The starting design is a 74-residue minibinder that lays its first strand alongside a strand of the target, a carboxypeptidase regulatory-like domain-containing protein from Oscillatoriales.

Target: MTKEIVLVSNKIRLETIRHRVAIAGQVKDAQTEQVIPGAVVEIADMPESLKSKIDLLAGLYGDDWEKRVERPDRTRTRVDGYFYFQDLPDGKYTLTASLPGTGTRYSADPTIKTIPPGSDPESDQTEVEVSRDPETGAIAIPTVNFYFQPTALEGNVTNNSDDQAVVMAKVEIEGSGEYTFADNDGNYLLSGLEASRDTSSPRQVIVKVVAQGYQQETSQLVDLNQGQVTIQDFSLTRKNGVVNT

Starting design: MLYTQTFTVTIDPDDDDDDEESLKEIAEEALRLAIRRLIDERGLDNILEVDDEARVIERSDNQFTAQINVRYEE

This is the structural model for those sequences.
Amino acid sequence: MTKEIVLVSNKIRLETIRHRVAIAGQVKDAQTEQVIPGAVVEIADMPESLKSKIDLLAGLYGDDWEKRVERPDRTRTRVDGYFYFQDLPDGKYTLTASLPGTGTRYSADPTIKTIPPGSDPESDQTEVEVSRDPETGAIAIPTVNFYFQPTALEGNVTNNSDDQAVVMAKVEIEGSGEYTFADNDGNYLLSGLEASRDTSSPRQVIVKVVAQGYQQETSQLVDLNQGQVTIQDFSLTRKNGVVNT
Amino acid sequence: MLYTQTFTVTIDPDDDDDDEESLKEIAEEALRLAIRRLIDERGLDNILEVDDEARVIERSDNQFTAQINVRYEE
């Protein structure tokens, strides 16, 4: 940590502080790989020296400690989905993440992947090590990535006579205003869906498909469960029974 | 090596009619100049992220404080 103070004028003071990043990572949607801003990331296991500092700070802040968004052991992802922990002692760490305010649109718990410093592929190991070269002081930065499984509905829309894709078929959830269109391969994805707040039962929805030149498909009853991608395919019949190209 | 550099500007308001929007503009100008200096020193290609706007940390009768973070590699 390096600090500099510069007087811009007799009334304006600029201060700069430089922090070394020790752990970095992202929080993402497991299906789309889009970043998730505003996720809360916390250090669950840490070296004793850091834990003692955290306990001291908690005692000093009292009731305000649990409300602090930025702490040595807690941060939030930025708009790019990145988070950083800085100025950490050498040792072993595990992290957790949560999505406040998303309700049932994502799984309660993420999948955690790690990348040790100097490695390329993600690992199923959840523990990372912060270490410092004793000669240079350089910190090798491990990566911790969090993937939250969305509540979503996907599938394929085909012509029932030749199994060809029904491009631009409209797939919609009745009564919610949520809809999407099938792509050139007939695939569709509805993401960001809510599930039942009662975790003992699914949210049941009626899914409708409409496409130009096709008979309106009868509604399908589909179960949505928190943090699960539900697959529902549709096979549509052409109007007037035409089956040739 | 990856760094976060936190730039903090503190302004002592001259009189009682300075409002928060005016103070924030003054602070953002000072922060922008400091960040430009960092970019000149490190090279634009090494700047990974700059906060979209300054965050107001303190507003009182005798101090206005705002902050911006920049992430970069060295």

Binder L2, T4, T6, T8, T10 and D12 form backbone hydrogen bonds with target V21, H19, I17, E15, R13 and K11, respectively. Beside this pairing, binder A34 rests on target L14, binder R71 lies against target Y84, and binder D51 and E74 form salt bridges with target R78 and R18.

All structures and outcomes here are computed, not measured. Each step makes its swaps in the working design, the best one so far, and is compared with it.

## Step 1: T4I and V50I

Binder T4 pairs with target H19 and touches target Q86, while binder V50 has no steady contact. With isoleucine at both positions, the design ranks better and becomes the working design. I4 keeps the backbone bond and packs against target V21 and Y84; I50 still has no steady partner. A nonpolar side chain probably suits that greasy patch better than threonine does, though either swap could contribute.

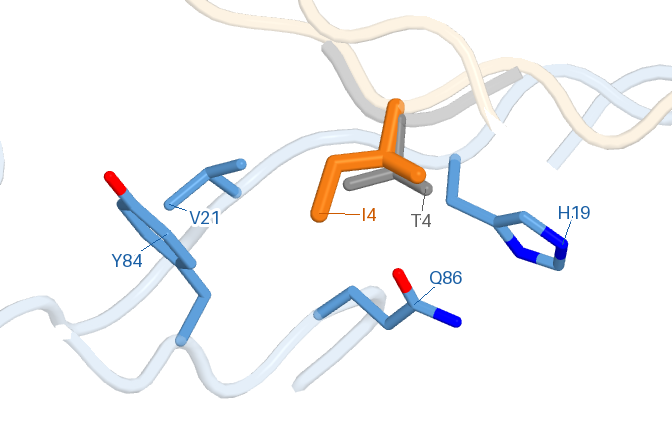
T4I near target H19, V21, Y84 and Q86, with the old side chain gray, the new one orange and target residues blue. The close-ups each come from a single predicted structure, whose polar contacts are dashed; the text counts only contacts that most of the models share.

## Step 2: L31E and E74F

Binder L31 grazes target L14, and binder E74 forms a salt bridge with target R18. The pair ranks far worse and is discarded. No reliable binding arrangement emerges, so there are no new contacts to read. A charge replacing a helix leucine may disturb the binder's core, but E74F could also be responsible.

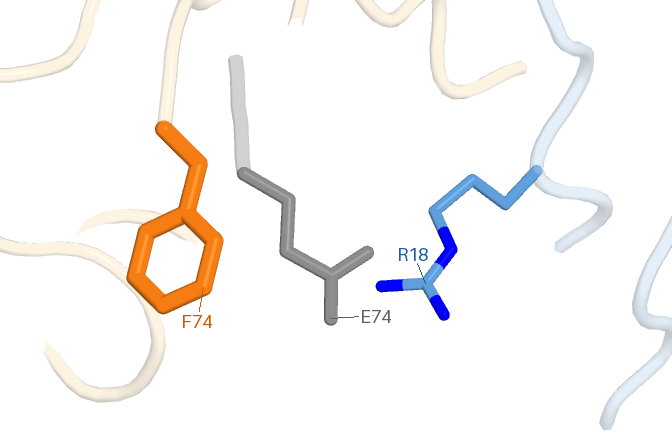
E74F beside target R18.

## Step 3: T10A and R42W

Binder T10 pairs with the backbone of target R13, and binder R42 sits near the like charge of target R18. Together these swaps are predicted to be damaging and are dropped. A10 preserves the backbone bond, W42 hardly reaches target R18, and binder D12 gains a salt bridge with target R13. These contacts do not explain the decline.

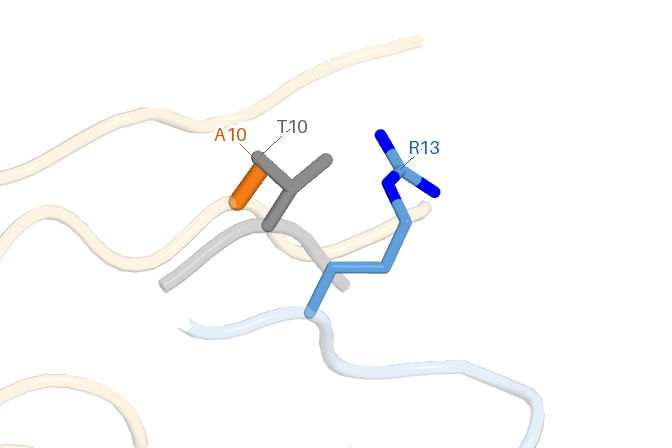
T10A beside target R13.

## Step 4: T6I and L31D

Binder T6 hydrogen-bonds with target T16 and I17, while binder L31 only brushes target L14. This variant ranks far worse, cannot be placed confidently on the target, and is set aside. Both designs with an acid at position 31 have now fared this way, which suggests that the helix needs a hydrophobic residue there, although neither tests it alone.

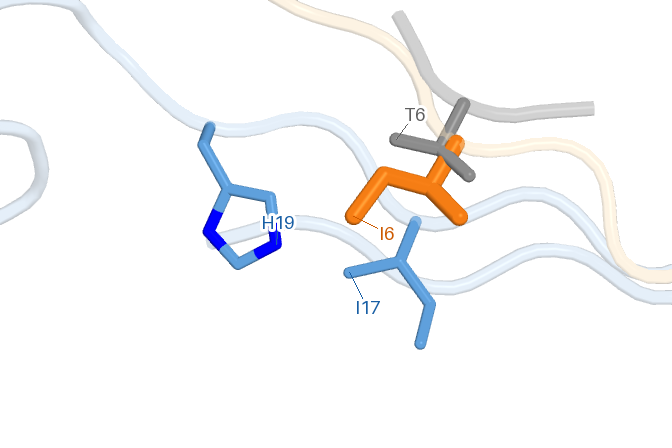
T6I near target I17 and H19.

## Step 5: Y3F and A34V

Binder Y3 lies against target R18 and R20, and binder A34 against target L14. The swaps are predicted to be tolerated but bring no gain, so the working design stays. F3 and V34 keep the same partners. The tyrosine hydroxyl appears dispensable, and position 34 seems to have room for a slightly larger side chain.

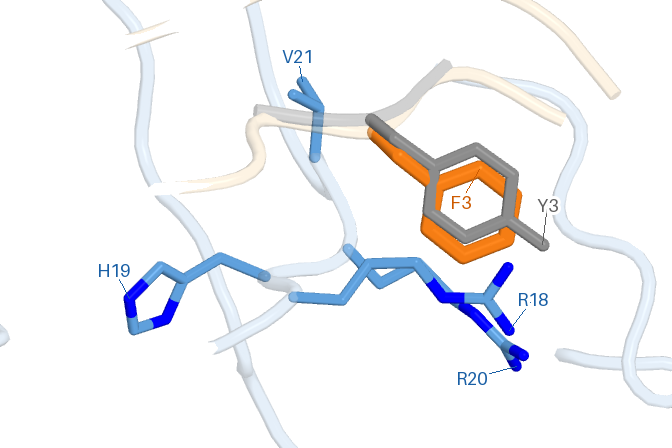
Y3F near target R18, H19, R20 and V21.

## Step 6: D12A

Binder D12 both pairs with the backbone of target K11 and packs against that residue. Alanine ranks about the same and is not adopted. It loses the packing but keeps the hydrogen bond, while binder V9 comes to touch target L14. The useful contact at position 12 is probably the backbone one, which needs no acidic side chain.

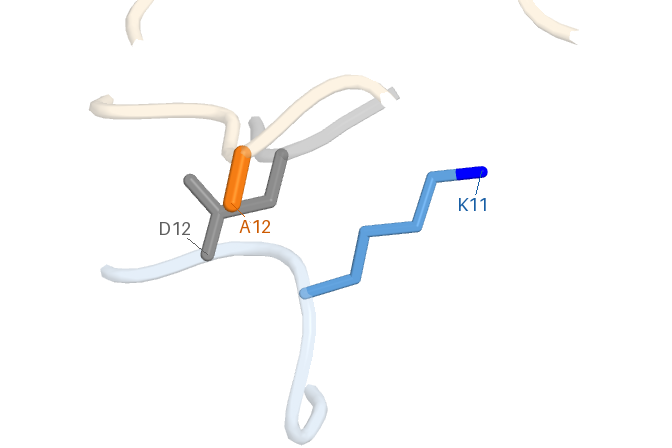
D12A beside target K11.

## Step 7: R42W

Binder R42, close to the positively charged target R18, is now replaced on its own. The design ranks worse, and arginine stays. W42 makes only glancing contact with target R18, so this swap could account for the decline in step 3. Removing an apparent repulsion does not necessarily help, and the contacts leave the reason unclear.

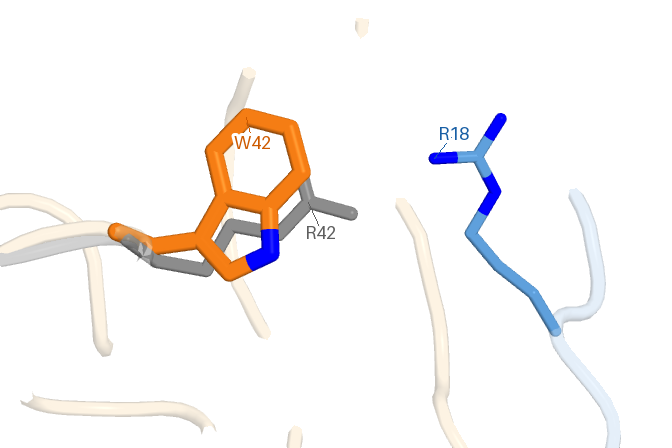
R42W beside target R18.

## Step 8: L2Y and D14E

Binder L2 pairs with target V21 and packs on target V21 and I141; binder D14 forms a salt bridge with target K11. The combination is predicted to be damaging and is not kept. Y2 retains those contacts, but the binder shifts, E14 touches target K11 without the salt bridge, and binder Q5 leaves target R18. Either the bulkier ring or the longer acid may be a poorer fit.

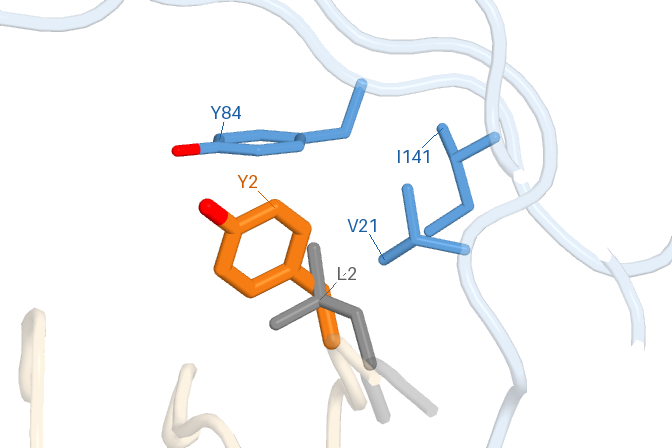
L2Y near target V21, Y84 and I141.

## Step 9: F7Y and D51E

Binder F7 rests on target T16, and binder D51 forms a salt bridge with target R78. These conservative swaps leave the ranking essentially level, and neither is carried forward. Y7 touches target L14 as well as T16, and E51 preserves the salt bridge. Arginine is long and flexible, which may let it meet an acid of either length.

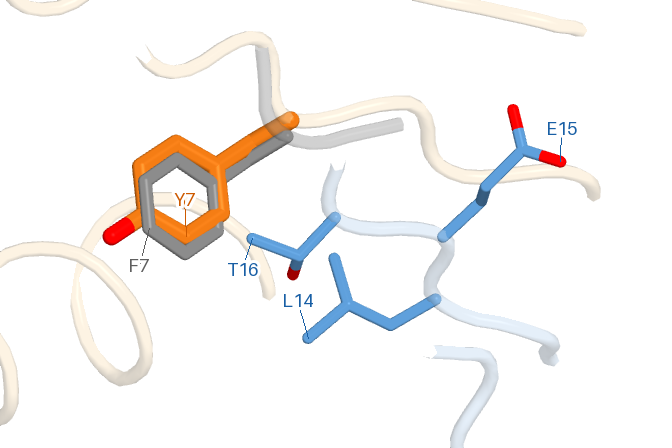
F7Y near target L14, E15 and T16.

## Step 10: M1F and T8H

Binder M1 packs against target R20 and A138, while binder T8 pairs with target E15. The resulting design ranks worse and is discarded. F1 keeps only the contact with target A138, H8 retains the backbone bond, and binder Q5 loses touch with target R18. Threonine favors strand conformations more than histidine does, which may matter, but this step cannot separate the swaps.

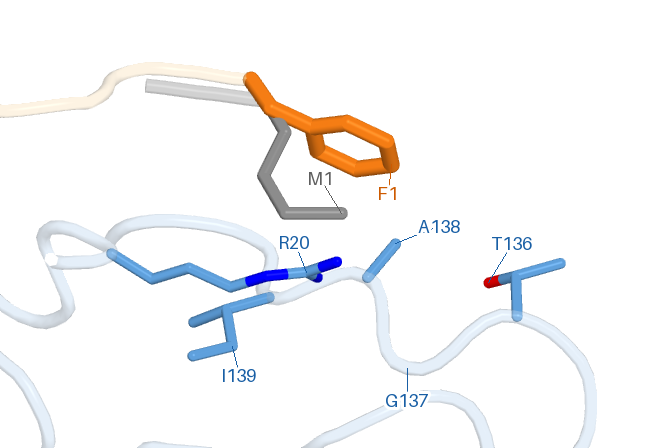
M1F near target R20, G137, A138 and I139.

## Step 11: M1F and D12Q

Binder M1, which touches target R20 and A138, is replaced again, this time along with binder D12, the partner of target K11. The pair is predicted to be tolerated, and the working design is unchanged. F1 again misses target R20, and Q12 keeps its backbone bond. Since phenylalanine is acceptable here, T8H becomes the likelier cause of the decline in step 10.

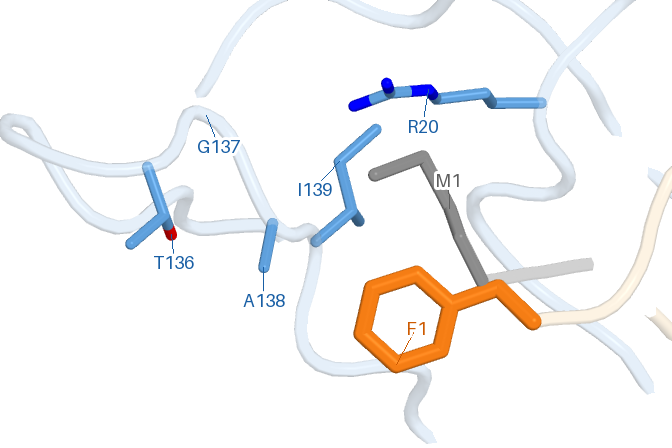
M1F beside target R20 and the loop around target A138.

## Step 12: I4V and I11T

Binder I4 packs on target V21 and Y84, and binder I11 on target I12. With both shortened, the design ranks about the same and is not retained. V4 keeps its backbone bond but loses the packing, and T11 only skims target K11 and I12. Binder D18 gains a salt bridge with target K11, which may compensate. Alternatively, being nonpolar may matter more than reach at position 4.

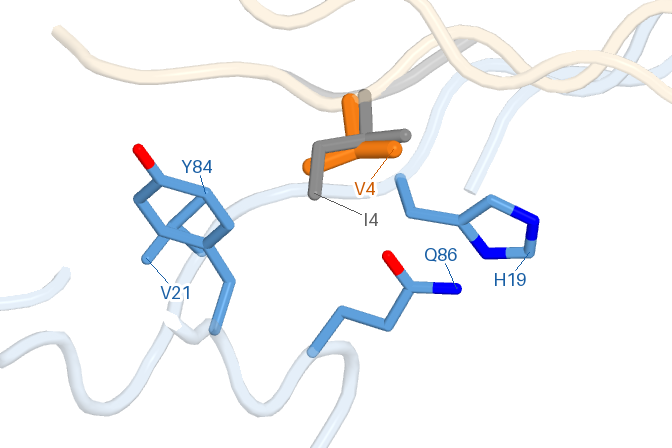
I4V near target H19, V21, Y84 and Q86.

## Step 13: Y3D and F7T

Binder Y3 packs on target R18 and R20, and binder F7 on target T16. Replacing both rings is predicted to be tolerated, without displacing the working design. D3 forms a salt bridge with target R20, and T7 hydrogen-bonds to target T16. Binder Q5 gains a hydrogen bond to target R18 as binder E74 loses its salt bridge there. On this polar face, polar contacts can apparently substitute for aromatic packing.

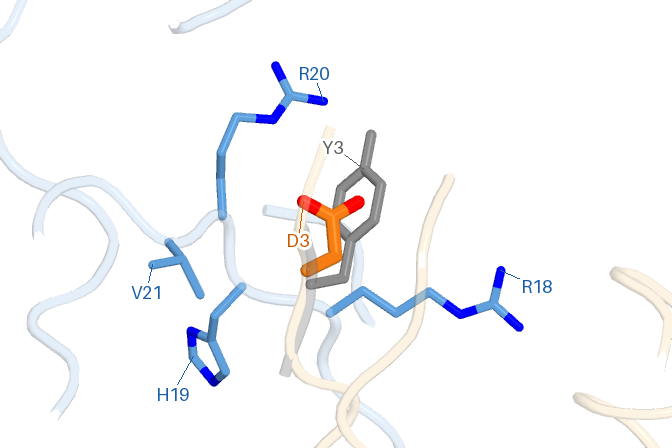
Y3D near target R18, H19, R20 and V21.

## Step 14: R71Y

Binder R71 packs against target Y84 and hydrogen-bonds to it. Tyrosine is predicted to be advantageous and enters the working design. Y71 packs on both target Y84 and R78 and hydrogen-bonds to the latter, while binder Q5 gains a bond to the backbone of target I17. The neutral ring probably helps by offering a flat surface to both residues and removing a positive charge from near target R78.

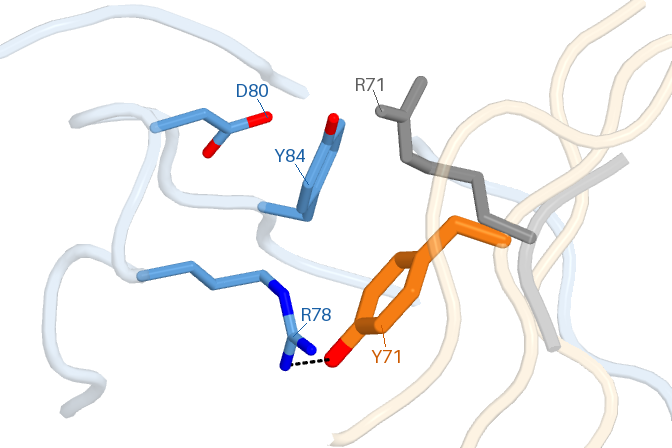
R71Y near target R78, D80 and Y84.

## Step 15: D51F

Binder D51 holds a salt bridge with target R78. With phenylalanine in its place the design ranks far worse, so aspartate stays. F51 scarcely meets the arginine, and binder Q5 loses its contacts with target T16, I17 and R18. Given that glutamate was tolerated, the negative charge is probably what matters, though the ring's bulk may add to the damage.

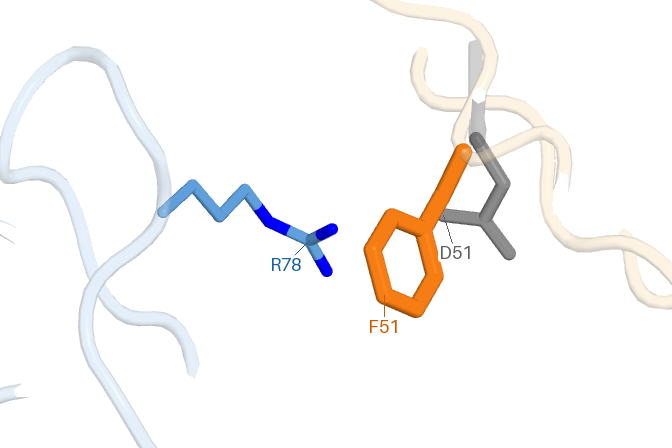
D51F beside target R78.

## Step 16: T6M and I11D

Binder T6 hydrogen-bonds with target T16 and I17, and binder I11 now only brushes target K11 and I12. These swaps are predicted to be damaging and are dropped. M6 still pairs with target I17 and packs on target I17 and H19, but loses the bond to target T16; D11 remains marginal. Binder D14 and A34 lose their packing on target K11 and L14. Aspartate's weak preference for strands may contribute, but neither swap is isolated.

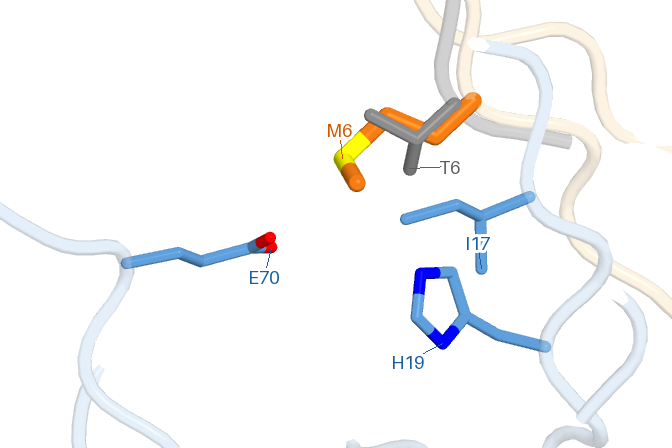
T6M near target I17, H19 and E70.

## Step 17: L2Q and Y3E

Binder L2 nestles against target V21, Y84 and I141, and binder Y3 lies on target R18 and R20. The variant ranks far worse and is discarded. The prediction settles on no dependable placement. Because an acid at position 3 was tolerated in step 13, suspicion falls on L2Q, which brings a polar amide to a hydrophobic patch.

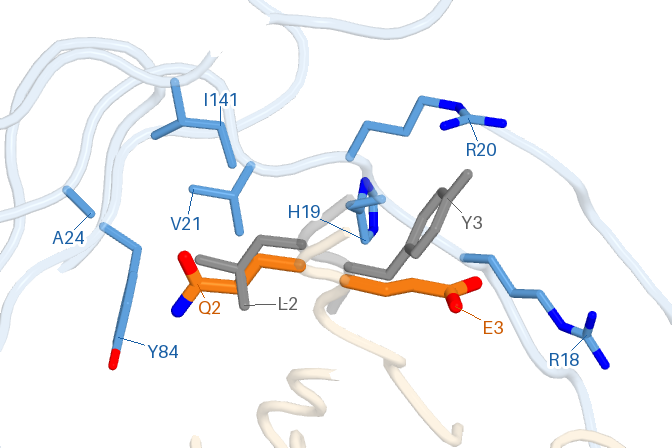
L2Q and Y3E near target R18, R20, V21, Y84 and I141.

## Step 18: E49A and E74Q

Binder E49 forms a salt bridge with target R78 but also lies near the like charge of target D80. Binder E74 forms a salt bridge with target R18. Neutralizing both ranks better, and this becomes the working design. A49 and Q74 hardly touch those arginines, and binder Y71 loses its hydrogen bond to target R78, while binder R42 gains a salt bridge with target E4. That new pairing or relief of the repulsion from target D80 may outweigh the losses, but neither swap can be credited alone.

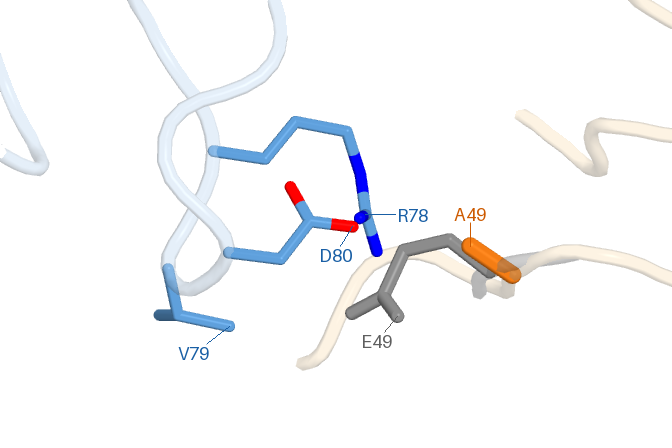
E49A near target R78, V79 and D80.

## What the target wants

The best design carries T4I, E49A, V50I, R71Y and E74Q. It ranks far better than the start, and its interface is predicted with confidence.

Final design: MLYIQTFTVTIDPDDDDDDEESLKEIAEEALRLAIRRLIDERGLDNILAIDDEARVIERSDNQFTAQINVYYEQ

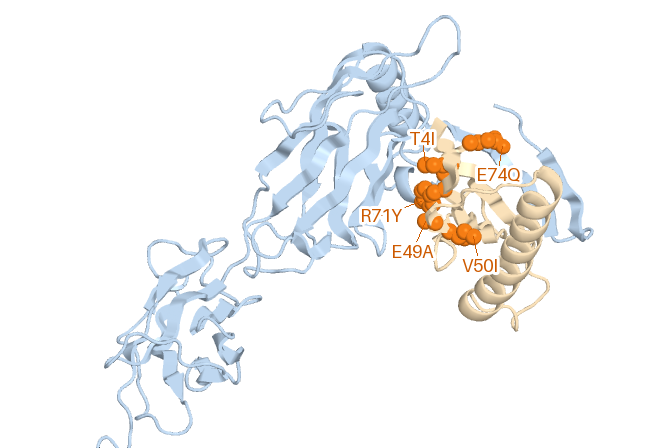
The final complex, with the target pale blue, the binder pale orange and side chains that differ from the start as orange spheres.

The predictions favor a binder strand that pairs with the target from K11 to V21 through binder positions 2, 4, 6, 8, 10 and 12. At one end, they favor leucine at position 2 and isoleucine or valine at position 4, facing the hydrophobic patch around target V21 and Y84. Threonine is the safest choice at positions 6 and 8, although its replacements were never tested alone. Binder positions 1, 3, 7 and 12 allow more variety.

Away from that strand, the clearest preferences are tyrosine at binder position 71, against target R78 and Y84, and an acid at position 51, paired with target R78. Arginine is favored over tryptophan at position 42, where it finally reaches target E4. Salt bridges are not all equally valuable, since neutral residues at positions 49 and 74 are favored together.

The predictions argue against phenylalanine at binder position 51 and, on the weaker evidence of paired swaps, against an acid at position 31 or a polar or bulkier residue at position 2.